Designing a minibinder against a Pezizales glyoxalase-like protein

A tryptophan stands out on a β-strand of the target, a glyoxalase-like domain-containing protein from Pezizales, in a site where hydrophobic side chains lie among glutamates and arginines.

The target sequence is: MAPAQIDHVVVLVPYQDLLDPPKWVTENFTLTPGGRHSDGKTENKLIVFSDGTYIELIAFINDNPSLRRGHPWGNKSYGFIDFALTTPAGSNFDYAGLRGRINQKSGSLGIDYDQPIEGGRKRDDGVDVRWKVTFPKNVVGAGVPGSDISRRGEIPFWCHDIAGRELRVDTAAANVTHPSGVKGIAQFTILVPDGKMDSYVDLYSSIMDSKPVRVFGTTRLPLETPISVPGLVKPWVFVEPPTLDVEKKRLQERGPGIIEIALRLGVEGKVGVGRPSIDENGVWIHFLK

The starting binder, 84 residues long, is: MSKEKDIRWKLFIQSEDNGLEHFPAANQEVLREHILEYYEEELEEKDPELKDFLENMEEGDIEKVVERFAEYGVSLYIFKIEMN

Predicted starting complex, target first:
């Protein structure tokens, strides 16, 4: 199988924060213009890294509550709400293999994937960006009757470009040069229920087609990036139960999903300049120099 | 009882042999225990001065501890996060 890569992390923000980005954004990151998604409900801006990964800052247009109704992210609080995987450019997405791996594991948490569907946005310069997205879903009959709880954000979706990736993710030097010196995503932590750790680890391992590494009671999964940057350490996904009361409360209120990320400031042999963590409106970001 | 400030610690350890590891800690004592465990289990060369530093580590000592581990090619990234 082609190795799973981090494509991006999705951050829900108030619409005003797209128009007039707050200091935690502007002091640390260069923003790349985004666009309006073809569904007409959301608008974004991007924080693009040299390894081809990015953070999507997304908002419901004008914070209009009617646009949230029925949207898979419509009930999400501000902060980290989802993440996407991809495979190497030019590789065929093995949708059947993905579903086969998930189906073979007992304790799959009742997860399946829908068929890939086309999505897109129009850039500020008028260029149409088109992709296929593959969203997680509940297996029919696996859940409690009448439950409509979205699995978006708990389980990653897949994003594959129809045209060249560079149209969606422009890694021109100006876009990937940040005030903080960030080079890429070092890791992110997925918070899951303690009693379901083995089930979630098996599911993520099946989705990513990779073996978990378990060291000193920690569990992590390796991921690739779309672009190899010399000396930049490859990212990890950490899967963790809550250990603090605030984490238990966060899990109860928001369900499983990304609680925090770490960004890499340096490459091997050239450390970056340390920076304070970000703790703003559901966004927890650490900077590893 | 009085309500404690919600403080959490994050420790990341980067080494050539193990890559990146992550250890959340509810308080500084748990943070210190994680670093001591790494010292005992992973650092091949014993350094009694460093061990004494770790056993008596206070928040003001963290930068020096980070510098000492860097001498062994081990990067410690330590974050204090106040949650209020």
């Amino acid at each position: 199988m082609a190795p799973a890569q981090i494509d991006h992390v999705v951050v829900l923000v108030p619409y005003q924060d797209l128009l007039d980005p707050p200091k935690w954004v502007t002091e640390n990151f260069t923003l790349t213009p985004g666009g309006r998604h073809s569904d007409g409900k959301t608008e974004n801006k991007l924080i693009v890294f040299s390894d081809g990964t990015y953070i999507e800052l997304i908002a419901f247009i004008n914070d209009n509550p009617s646009l949230r109704r029925g949207h898979p992210w419509g009930n999400k609080s501000y902060g980290f709400i989802d993440f996407a995987l991809t495979t190497p450019a030019g590789s065929n997405f093995d949708y059947a293999g993905l579903r086969g791996r998930i189906n073979q594991k007992s304790g799959s948490l009742g997860i399946d994937y829908d068929q890939p569907i086309e999505g897109g946005r129009k850039r500020d310069d008028g260029v149409d960006v088109r992709w296929k997205v593959t969203f997680p879903k509940n297996v029919v009959g696996a859940g409690v009757p009448g439950s409509d709880i979205s699995r978006r954000g708990e389980i990653p979706f897949w994003c594959h470009d129809i045209a060249g990736r560079e149209l969606r993710v422009d890694t021109a030097a100006a876009n990937v040069t940040h005030p903080s010196g960030v080079k890429g995503i070092a890791q992110f932590t997925i918070l899951v229920p303690d009693g379901k750790m083995d089930s979630y680890v098996d599911l993520y391992s099946s989705i990513m087609d990779s073996k978990p590494v378990r060291v000193f009671g920690t569990t992590r999964l390796p991921l690739e990036t779309p672009i190899s940057v010399p000396g930049l350490v490859k990212p990890w996904v950490f899967v963790e139960p809550p250990t603090l009361d605030v984490e238990k409360k966060r899990l109860q209120e928001r369900g499983p999903g990304i609680i925090e990320i770490a960004l890499r400031l340096g490459v091997e042999g050239k450390v970056g300049v340390g920076r304070p963590s970000i703790d703003e409106n559901g966004v927890w970001i650490h900077f590893l120099k | 009882m009085s309500k404690e400030k919600d403080i959490r610690w994050k420790l990341f350890i980067q080494s050539e042999d193990n890559g990146l590891e992550h250890f959340p800690a509810a308080n500084q004592e748990v943070l210190r225990e994680h670093i001591l465990e790494y010292y005992e289990e992973e650092l091949e060369e014993k350094d009694p001065e460093l061990k004494d530093f770790l056993e008596n580590m206070e928040e003001g000592d963290i930068e020096k501890v980070v510098e000492r581990f860097a001498e062994y090619g081990v990067s410690l990234y330590i974050f204090k996060i106040e949650m209020n």

None of these binders has been made or assayed, so structures and binding effects alike are predictions. Each trial mutates the working design, meaning the best so far. Residues numbered up to 84 here are the binder's, and higher numbers are the target's.

What do L20→A and E42→F do together? Predicted affinity falls. In the binder's second strand, L20 rests against target Q187 and L288 and makes a backbone hydrogen bond to R220, while helical E42 touches F216. The variant cannot be placed reliably, and neither mutation can be blamed alone.

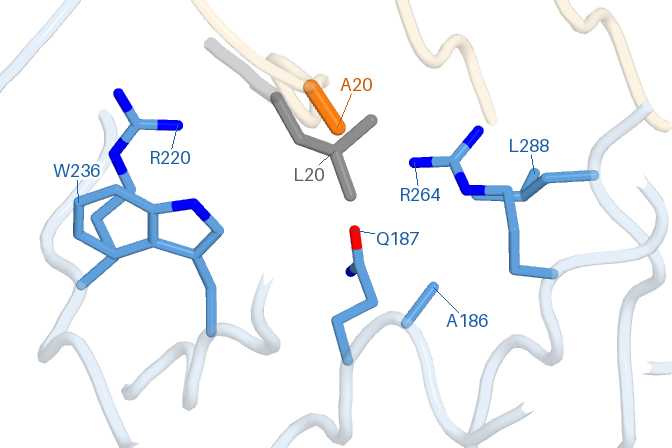
L20→A near target Q187, R220 and L288, with the old side chain gray, the new one orange and target residues blue. Throughout, dashed lines are the polar contacts of just the one model drawn; a bond that most other predictions lack is treated as absent in the text.

What happens with R8→F in the first strand? The modelled interface improves, and F8 is carried forward. Arginine forms salt bridges with target E247 and E260 and lies against L244 and W284. Phenylalanine gives up the bridges, keeps both hydrophobic partners and adds V246, while binder P24 gains contact with L244. This patch seems to reward nonpolar coverage more than charge pairing.

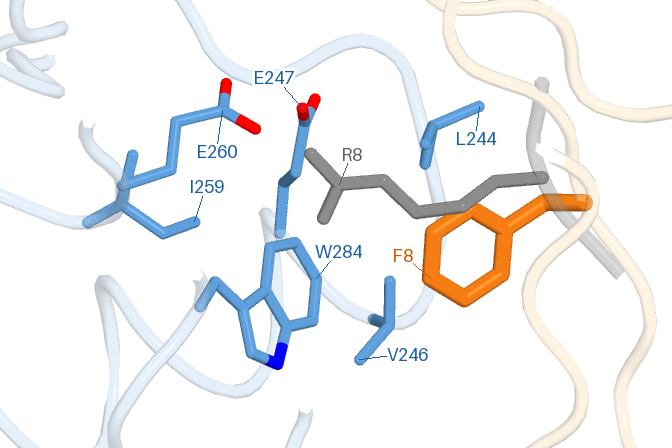
R8→F beside target L244, V246, E247, E260 and W284.

How does F12→H fare further along that strand? It is predicted to impair binding severely. F12 sits among target Q187, A262, H286 and L288. No dependable pose emerges with histidine, whose smaller, more polar ring may fill this space poorly.

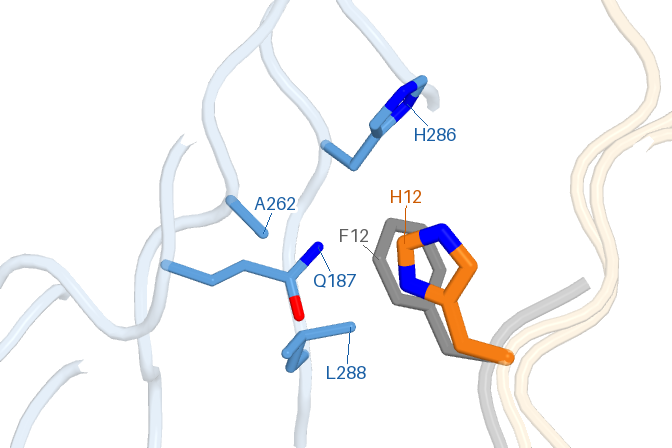
F12→H among target Q187, A262, H286 and L288.

What follows from L20→E? It is expected to reduce affinity. Glutamate keeps the backbone bond to target R220, hydrogen-bonds to Q187 and forms a salt bridge with R264. However, leucine's packing against F238 and L288 disappears, as does binder Y77's bond to R264. The new polar contacts apparently do not repay these losses.

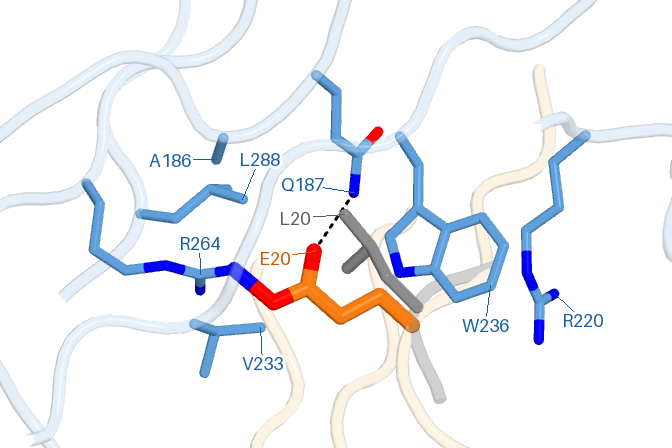
L20→E near target Q187, R220, R264 and L288.

What about M83→F in the third strand? Predicted affinity is essentially unchanged, so M83 stays. Methionine touches target V246 and W284, whereas the ring reaches only V246. Elsewhere, binder H22 gains a backbone hydrogen bond to T218, which may offset the loss.

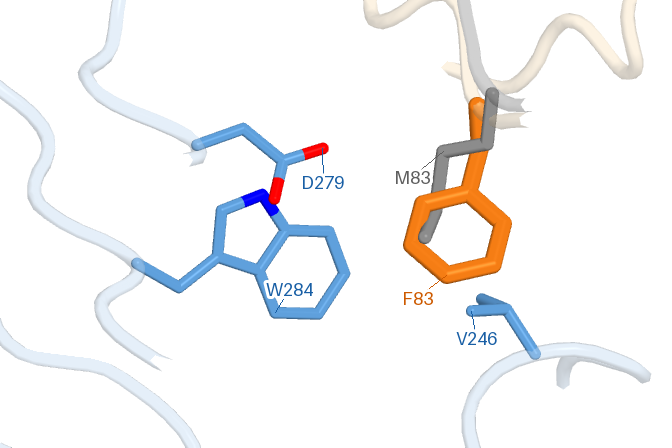
M83→F beside target V246, D279 and W284.

How does the second strand take H22→P? The mutation is predicted to destabilize the complex greatly. Histidine lies against target F238 and E240 and hydrogen-bonds to the latter. The variant has no trustworthy placement, but proline cannot make that bond and, lacking an amide hydrogen, may also distort the strand.

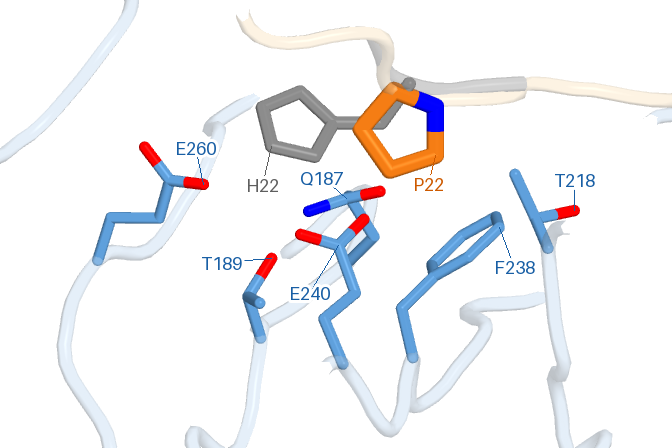
H22→P near target T218, F238 and E240.

What comes of pairing F12→Y with N18→D? The modelled interface holds level, and neither is kept. Tyrosine retains all of phenylalanine's partners and adds a hydrogen bond to target Q187. Aspartate preserves the backbone bond to R220 but loses V215, which binder E21 now touches. Position 12 appears to tolerate a hydroxyl when the six-membered ring remains.

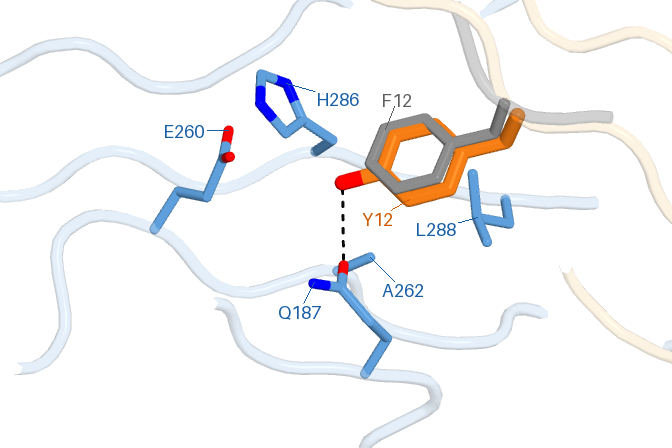
F12→Y among target Q187, A262, H286 and L288.

What is the effect of E21→P? The modelled interface deteriorates. Glutamate leans on target F216, while proline only grazes V215, T218, R220 and F238. Neighboring L20 loses its packing against Q187 and its backbone bond to R220, which passes to binder G19. Proline probably shifts how this strand meets the target.

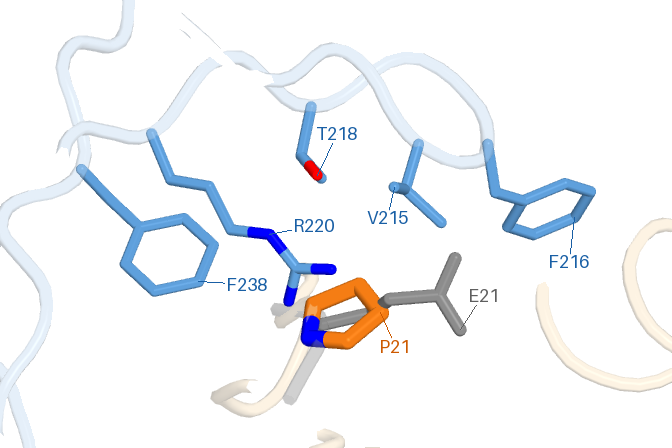
E21→P near target V215, F216, T218 and R220.

Where do Y77→E and I81→N lead, both in the third strand? Predicted binding stays about the same, and the pair is set aside. Glutamate keeps tyrosine's contacts with target L288 and K289, including a hydrogen bond to the K289 backbone, but loses the bond to R264. I81 only brushes H286, and asparagine finds no lasting partner, so little seems to be at stake there.

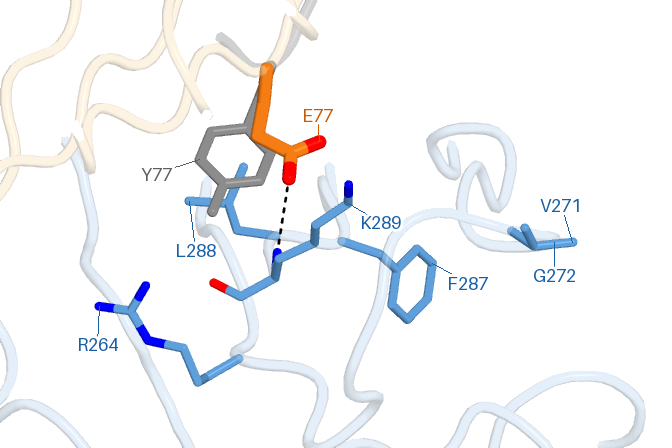
Y77→E near target R264, L288 and K289.

What does A26→L do in a binder loop? Predicted affinity falls. Both side chains merely skim target L244, so their own contacts do not explain the result. Binder P24 loses its contact with L244, which suggests an indirect cost.

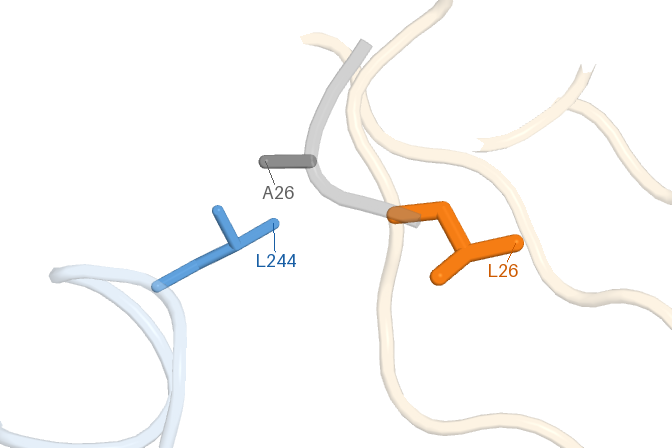
A26→L near target L244, with the old binder laid onto the new pose.

How does Y77→N compare with the working design? It is expected to enhance affinity, and N77 joins F8. Asparagine still touches target L288 and hydrogen-bonds to the K289 backbone, but gives up tyrosine's bond to R264 and its packing against K289. The ring appears dispensable, though the contacts leave the gain unexplained.

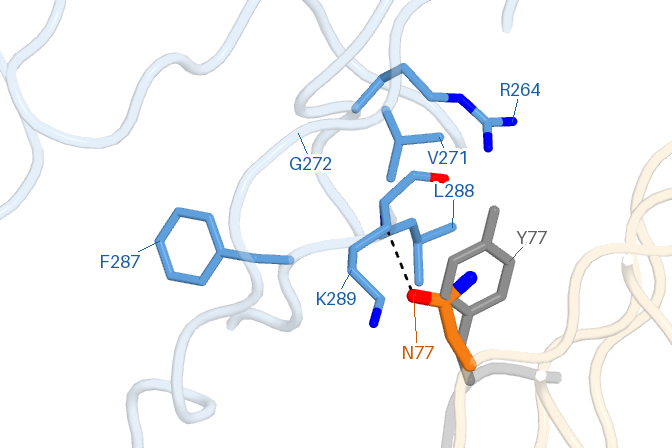
Y77→N near target R264, L288 and K289.

What results from P24→H in the second strand? Predicted affinity falls sharply. Histidine keeps proline's contact with target L244 and adds hydrogen bonds to E247 and E260. Meanwhile, binder K10 loses its salt bridge to E247 and its contact with W284, and L20 parts from F238. Histidine may be competing for an acidic patch that lysine serves better.

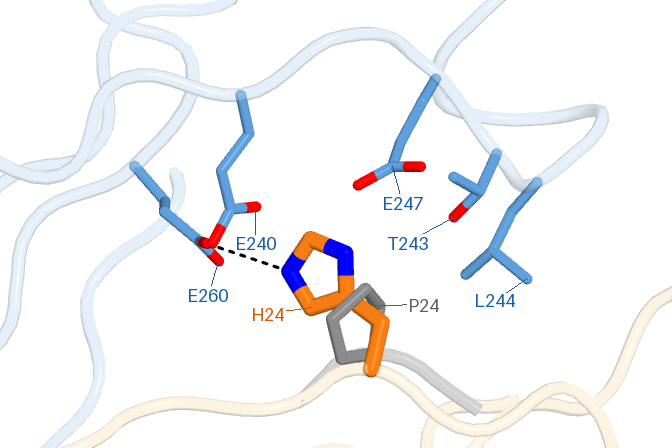
P24→H beside target L244, E247 and E260.

And what of E21→L? It is predicted to stabilize the complex and enters the working design. Glutamate touches target F216, whereas leucine covers both V215 and F216, and binder E42 also comes against F216. Leucine plausibly suits this hydrophobic pair without the backbone constraint that proline imposes.

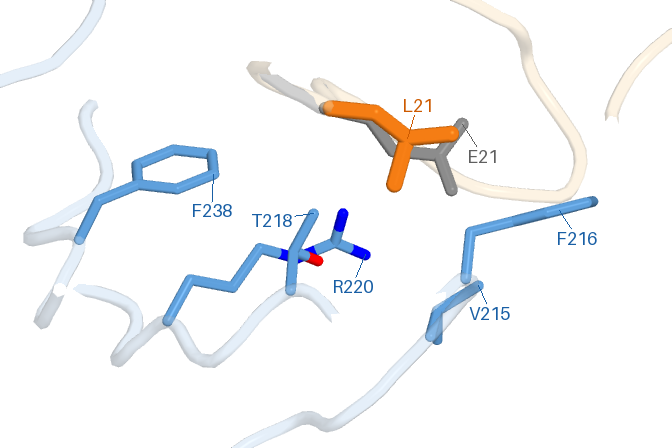
E21→L beside target V215, F216 and T218.

What does the nearby N18→W bring? Predicted affinity hardly moves, so N18 remains. Tryptophan keeps the backbone bond to target R220 and reaches V215 and F216, but binder L21 loses V215 and L20 loses F238. The large ring seems to redistribute packing more than add to it.

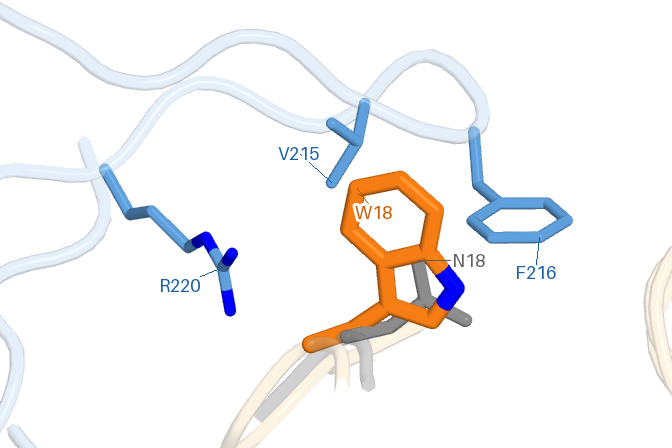
N18→W near target V215, F216 and R220.

How do Q14→E and Y38→R act together? They are predicted to improve binding, and both are kept. In the first strand, glutamate turns a hydrogen bond with target R264 into a salt bridge. In the helix, arginine lies against F216 as tyrosine does and adds a hydrogen bond to its backbone. Either could account for the gain, and this trial does not separate them.

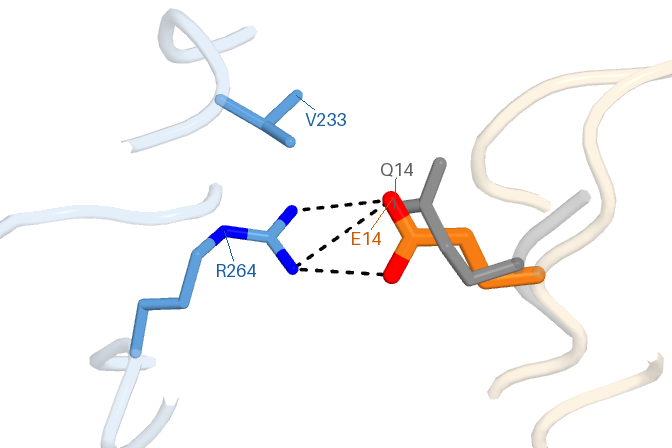
Q14→E near target V233 and R264.

What happens with F79→Q in the third strand? It is expected to reduce affinity, so F79 stays. Phenylalanine spans target S277, H286, F287 and L288. Glutamine hydrogen-bonds to the backbones of R275 and S277 but packs only against S277, probably too little to replace the ring's broad contact.

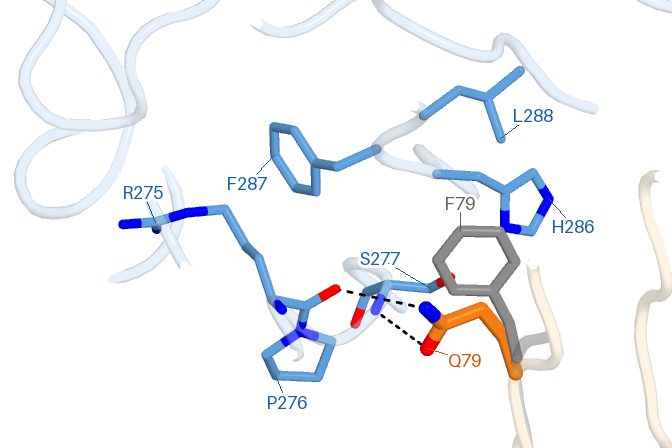
F79→Q near target R275, S277, H286, F287 and L288.

The best design overall carries R8→F, Q14→E, E21→L, Y38→R and Y77→N. Its interface is modelled with confidence, and its predicted binding is far better than that of the start.

Its sequence is: MSKEKDIFWKLFIESEDNGLLHFPAANQEVLREHILERYEEELEEKDPELKDFLENMEEGDIEKVVERFAEYGVSLNIFKIEMN

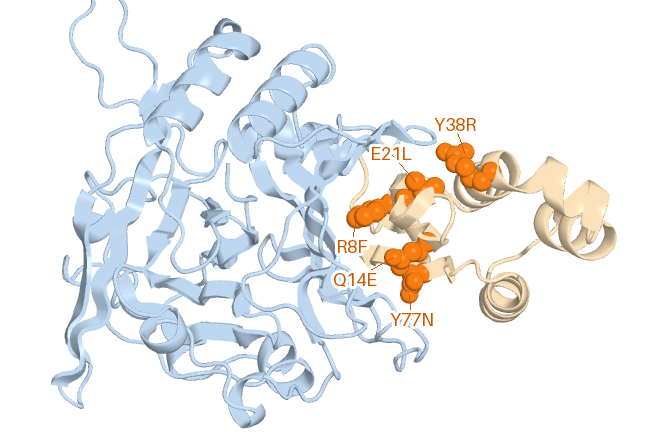
The whole final complex, with the target pale blue, the binder pale orange and side chains that differ from the start as orange spheres.

What, then, does this target want from a binder? The predictions favor hydrophobic side chains presented on strands: phenylalanine at 8 against target L244, V246 and W284, six-membered aromatic rings at 12 and 79 around H286 and L288, and leucines at 20 and 21 against F238 and the V215–F216 pair, respectively.

Among polar residues, they favor keeping binder K10 beside target E247 and E260 and H22 beside E240, with asparagine at 77 bonding to the K289 backbone. Binder E14 and R38, facing R264 and F216, are favored as a pair. The predictions argue against proline at 21 or 22, added bulk at 24 or 26, and exchanging the packing at 12, 20 or 79 for polar groups, even where new hydrogen bonds form.